Editing a minibinder against a bacterial pleckstrin homology domain

The target is a bacterial pleckstrin homology domain-containing protein from Bacteroidota.

Target sequence: MPIDLLTEFSVTEKVINEDGKELFEMFLAKEEPIVLFYRHTRDKVIFTDRKIIAIDIQGLTGKKKEFRMFPYSKITSYSVETAGTFDWDSDLKIWVSGVGVFGVKLGKKIDIKEIGKFLSEKVK

Starting binder: QSEEELEKFKRLIKKLIDLADGVTIRVRIDEEDGWFELEIFMPDDNDIEYPDIDIDELEELVEELEEEQ

All structures here are modelled, and all binding effects are predicted from them rather than measured.

The first design changes binder isoleucine 17 to phenylalanine, aspartate 18 to glutamate and glutamate 49 to aspartate. In the binder's first helix, Ile17 rests on target Phe27, Leu28 and Ala29, and Asp18 hydrogen-bonds to the backbone of target Lys30; binder Glu49 has no regular partner. With these edits, predicted binding weakens. Phe17 trades target Leu28 and Ala29 for Lys51 and Met69, and Glu18 loses the hydrogen bond, so either could be responsible. The starting binder remains the baseline, the best design so far.

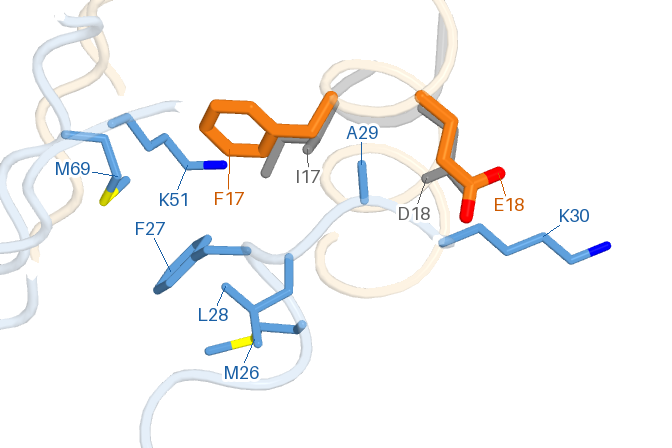
Isoleucine 17 to phenylalanine and aspartate 18 to glutamate, with old side chains gray, new ones orange, and target residues, including Phe27 and Lys30, blue. Only one of the repeated predictions is pictured each time, with dashes for its possible hydrogen bonds; the discussion ignores those that don't recur across predictions.

Next come isoleucine 17 to valine, at the same patch, and glutamate 32 to aspartate, where the binder's first strand touches target Lys63. The predicted consequence is that binding holds. Both shorter residues keep their partners, which may explain the tolerance. Neither edit is kept.

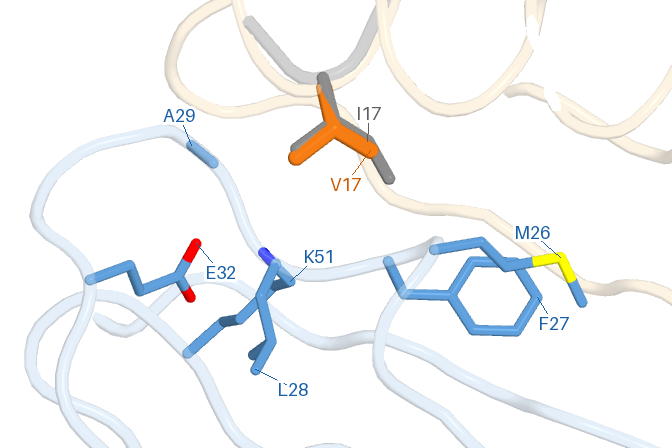
Isoleucine 17 to valine beside target Phe27, Leu28 and Ala29.

Lysine 10 to methionine changes a helix residue lying against target Met26. Predicted binding stays put. Met10 also reaches target Phe27, apparently to little benefit, and the baseline is unchanged.

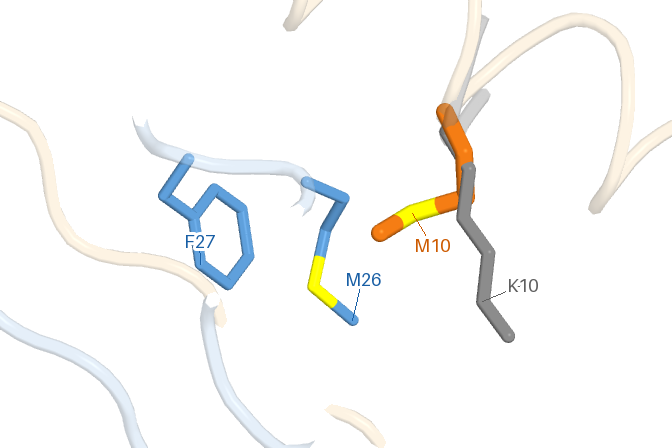
Lysine 10 to methionine beside target Met26 and Phe27.

Aspartate 30 to threonine replaces a first-strand residue salt-bridged to target Lys64. The modelled interaction loses a great deal of strength against the baseline. Thr30 only grazes target Lys63 and Lys64, and a neutral side chain probably suits these positive neighbours less well than an acid.

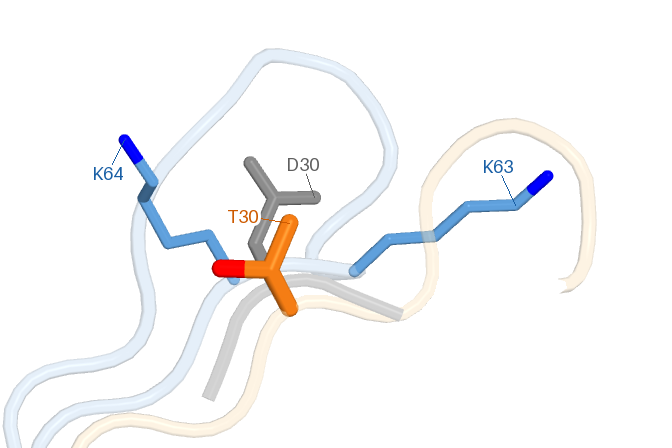
Aspartate 30 to threonine beside target Lys63 and Lys64.

Threonine 24 to tryptophan enlarges a first-strand residue touching target Phe70. This binder is predicted to be looser than the baseline. Trp24 keeps that contact and adds target Pro71 and Val99, while binder Phe41 leaves target Gly98. The contacts do not clearly explain the decline.

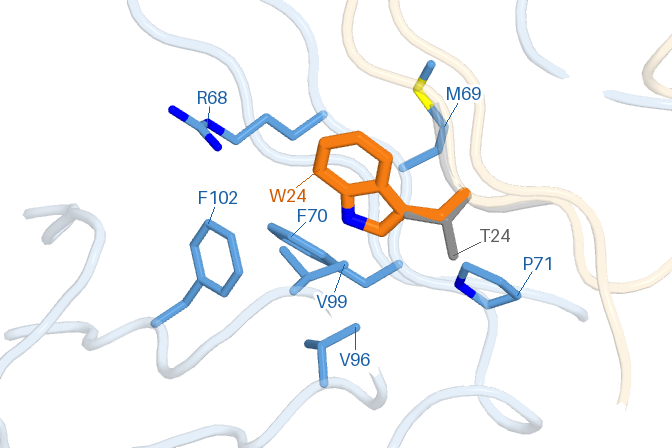
Threonine 24 to tryptophan beside target Phe70, Pro71 and Val99.

Aspartate 18 to asparagine is paired with arginine 28 to isoleucine. Asp18 bonds to the backbone of target Lys30, and Arg28, on the first strand, leans on target Glu66. With this pair, predicted binding improves, and the design becomes the baseline. Asn18 keeps the bond and adds target Ala29, while Ile28 spans target Lys64 and Glu66. Removing a positive charge near Lys64 may help, though neither edit is tested alone.

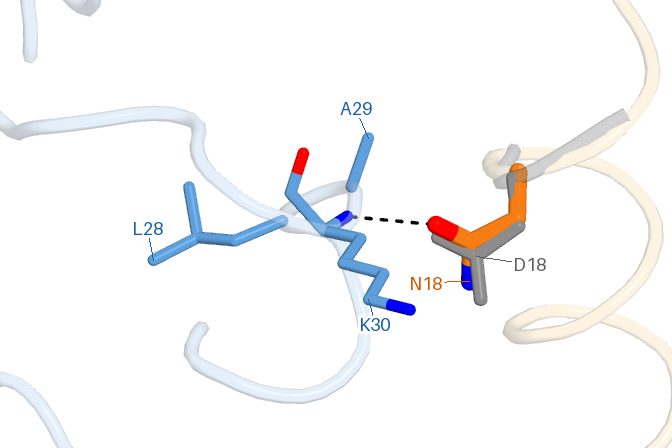
Aspartate 18 to asparagine beside target Ala29 and Lys30.

The next design combines lysine 10 to alanine, isoleucine 13 to methionine and proline 43 to isoleucine. Lys10 touches target Met26, Ile13 touches target Met26 and Phe27, and the backbone of second-strand Pro43 bonds to target Lys74. The computed result is better binding, so all three carry forward. Ala10 stays on Met26 and Met13 on Phe27. Ile43 makes no lasting contact, but binder Met42 now meets Lys74 and binder Glu31 regains a salt bridge to target Lys65. No single edit can take the credit.

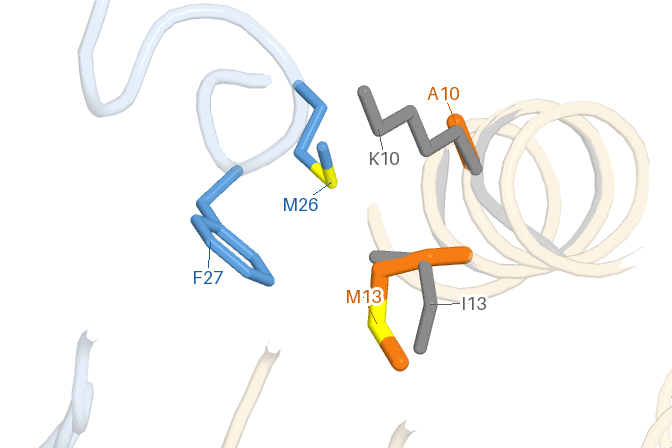
Isoleucine 13 to methionine and lysine 10 to alanine beside target Met26 and Phe27.

Threonine 24 to valine swaps a hydroxyl for a methyl next to target Phe70. Expected binding stays level. Val24 touches target Pro71 and Lys74 instead, suggesting that a small residue here needs no hydroxyl. The baseline keeps threonine.

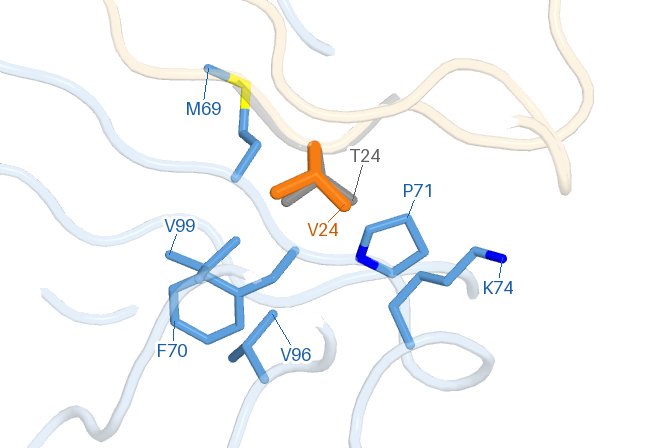
Threonine 24 to valine beside target Phe70, Pro71 and Lys74.

Phenylalanine 9 to methionine, alanine 10 to asparagine and valine 27 to leucine come together. Phe9 and Ala10 sit by target Met26, while Val27 touches target Phe27 and pairs backbones with target Phe67. The modelled interaction keeps the baseline's strength. Met9 loses a faint contact, but Asn10 and Leu27 retain their partners, which may be enough. The edits are dropped.

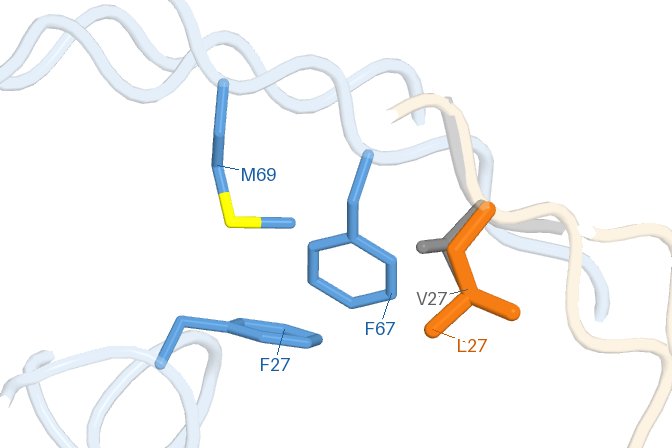
Valine 27 to leucine beside target Phe27, Phe67 and Met69.

Phenylalanine 9 to tyrosine and isoleucine 28 to valine alter, respectively, a faint contact with target Met26 and packing across target Lys64 and Glu66. The prediction is a much looser binder. Tyr9 has no stable contact, and binder Ala10 and Ile29 leave Met26. Val28 keeps its partners with less bulk, so a shifted helix or thinner strand packing could be responsible.

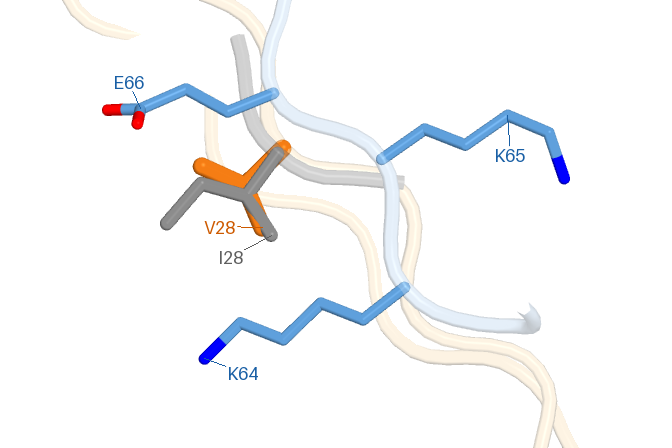
Isoleucine 28 to valine beside target Lys64 and Glu66.

Arginine 26 to histidine changes a first-strand residue that salt-bridges target Glu66 but lies near positive target Arg68. With histidine, predicted binding holds steady. His26 touches both and hydrogen-bonds to Glu66, so reduced repulsion may offset the lost salt bridge. Arginine stays in the baseline.

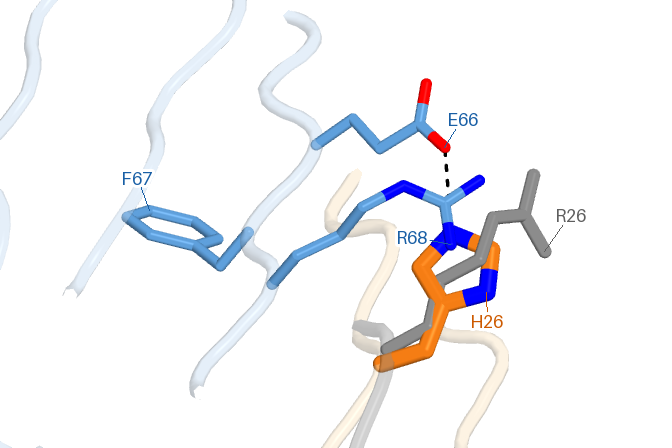
Arginine 26 to histidine beside target Glu66 and Arg68.

Valine 23 to leucine accompanies isoleucine 29 to aspartate. Loop residue Val23 brushes target Met69 and Pro71; Ile29 rests on target Met26 and Phe67 and pairs backbones with target Lys65. Here predicted binding worsens sharply. Leu23 stays peripheral, while Asp29 keeps only the backbone bond. Putting a charge against a hydrophobic patch is the likelier cause, though it is not isolated.

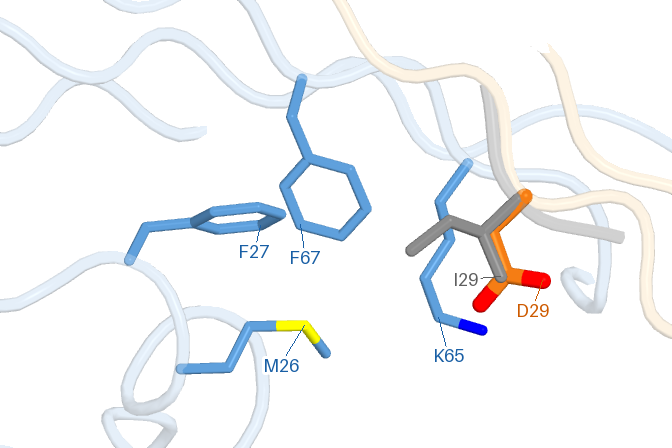
Isoleucine 29 to aspartate beside target Met26, Lys65 and Phe67.

Glutamate 31 to tryptophan replaces a residue that pairs backbones with target Lys63 and salt-bridges target Lys65. Predicted binding goes down. Trp31 loses both links and merely skims Lys63, suggesting that a bulky ring fits this end of the strand poorly.

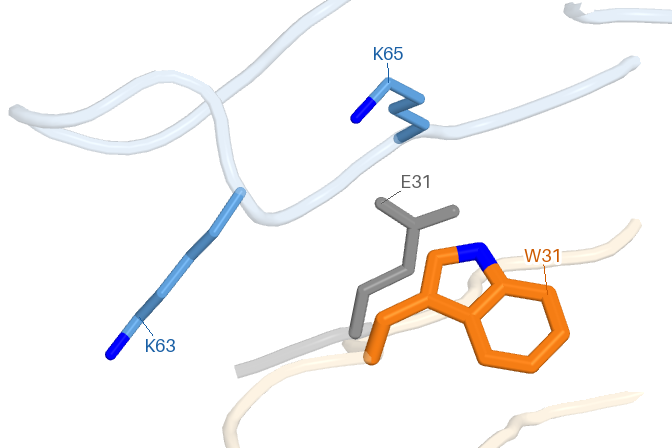
Glutamate 31 to tryptophan beside target Lys63 and Lys65.

Phenylalanine 36 to leucine alters a second-strand residue with no consistent target contact. The modelled interaction gains strength, making this the baseline. Leu36 has no target partner either. Binder Asp47 gains a salt bridge to target Lys74, while binder Glu31 loses its bridge and some strand packing disappears. The effect is presumably indirect, perhaps a change in how the binder sits.

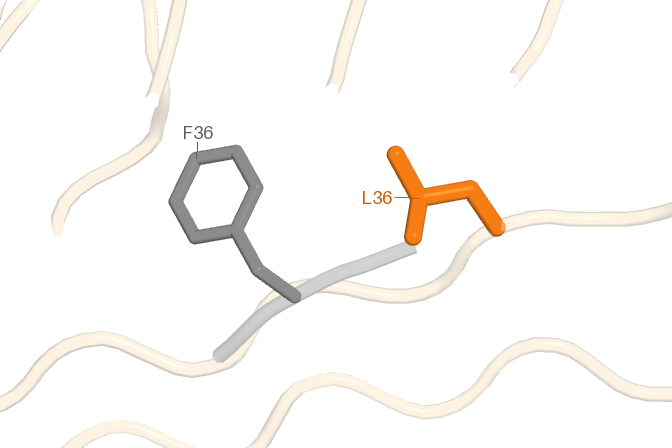
Phenylalanine 36 to leucine, with the old binder overlaid on the new pose and no target residue near enough to draw.

Isoleucine 17 to tyrosine comes with aspartate 44 to glutamate. Ile17 still covers target Phe27, Leu28 and Ala29, and Asp44 grazes target Lys74. The binder is expected to be looser than the baseline. The backbone of Glu44 bonds to Lys74, but binder Asp47 loses its bridge there. Tyr17 shifts toward target Lys51 and Met69 as phenylalanine did, hinting that rings are too large for the original site.

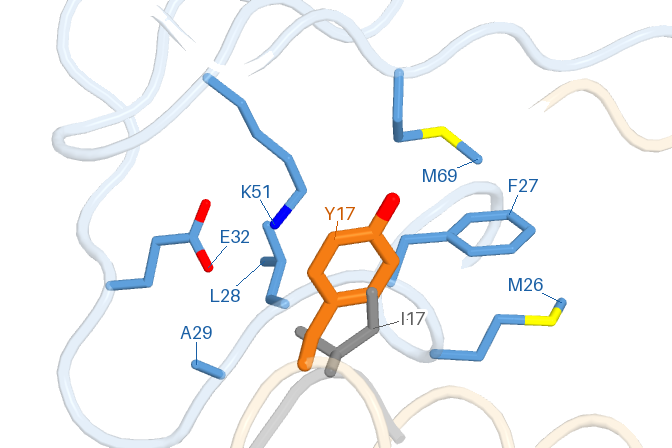
Isoleucine 17 to tyrosine beside target Phe27, Lys51 and Met69.

Threonine 24 to valine and arginine 26 to histidine return with aspartate 45 to proline. Thr24 touches target Phe70, Arg26 meets target Glu66 and Arg68, and loop residue Asp45 holds target Lys74 by salt bridge and backbone bond. With these edits, predicted binding is about unchanged, and the baseline stands. Pro45 scarcely reaches Lys74, but Val24 now touches it and His26 adds target Pro2 and Ile3, possibly compensating.

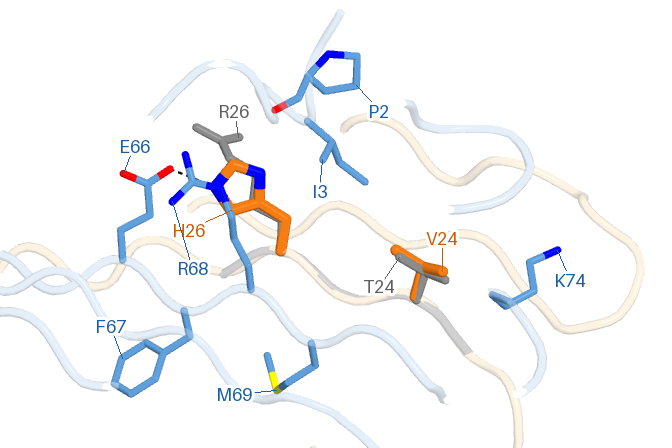
Arginine 26 to histidine and threonine 24 to valine beside target Pro2, Ile3, Glu66, Arg68 and Lys74.

Another design changes isoleucine 25 to leucine, isoleucine 28 to arginine and aspartate 45 to glycine. The old residues engage, respectively, target Met69, the Lys64 and Glu66 pair, and Lys74. The computed consequence is far worse binding. Leu25 keeps its packing and backbone bond, but Arg28 loses Lys64 and Gly45 loses Lys74. This fits a preference for isoleucine at binder position 28 without proving it.

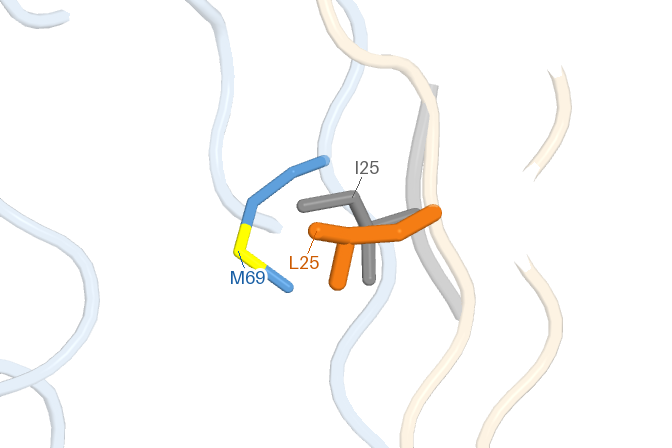
Isoleucine 25 to leucine beside target Met69.

Glutamate 32 to glutamine and aspartate 45 to asparagine neutralize two acids, the first now without a partner and the second bonded to target Lys74. Predicted binding stays where it was. Gln32 remains free and Asn45 only brushes Lys74, so that salt bridge looks dispensable. Neither edit is kept.

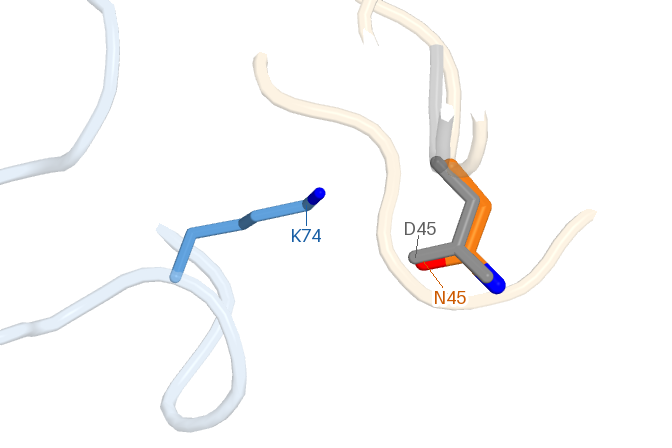
Aspartate 45 to asparagine beside target Lys74.

Valine 23 to threonine joins glutamate 31 to tyrosine and proline 51 to glutamate. Val23 skims target Met69 and Pro71, Glu31 pairs backbones with target Lys63, and Pro51 has no regular partner. The modelled interaction loses strength against the baseline. Contacts at the edited positions are unchanged and offer no explanation, though an aromatic again replaces an acid near the target's lysines.

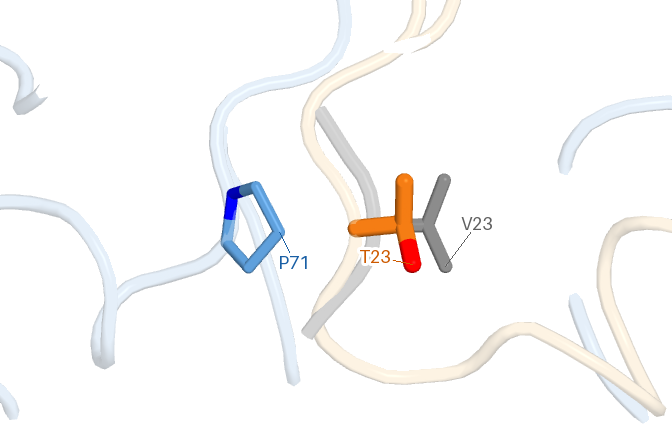
Valine 23 to threonine beside target Pro71.

The best design is the one that introduces phenylalanine 36 to leucine. It also carries Ala10, Met13, Asn18, Ile28 and Ile43, and is predicted to bind far better than the start, with a confidently modelled interface.

Final binder: QSEEELEKFARLMKKLINLADGVTIRVIIDEEDGWLELEIFMIDDNDIEYPDIDIDELEELVEELEEEQ

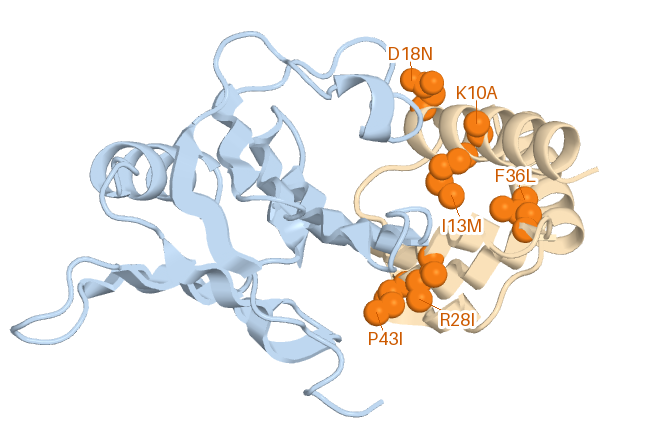
The final complex, with the target pale blue, the binder pale orange and side chains that differ from the start as orange spheres.

The predictions favor a binder strand whose positions 25, 27, 29 and 31 pair backbones with target Met69, Phe67, Lys65 and Lys63. That strand does best with branched hydrophobic residues at 25, 27 and 29, isoleucine at 28, and acids at 30 and 31 near the target's lysines. Binder position 24 suits threonine or valine, and 26 accepts arginine or histidine.

On the binder helix, they favor nonpolar packing against target Met26 and Phe27, isoleucine or valine at 17, and a short polar residue at 18 that bonds to the backbone of target Lys30. Binder position 10 is tolerant, and positions off the interface, such as 36, can matter. They disfavor tryptophan at 24 or 31 and threonine at 30. Less certainly, because the edits come in groups, they also disfavor rings at 17, valine or arginine at 28, and aspartate at 29.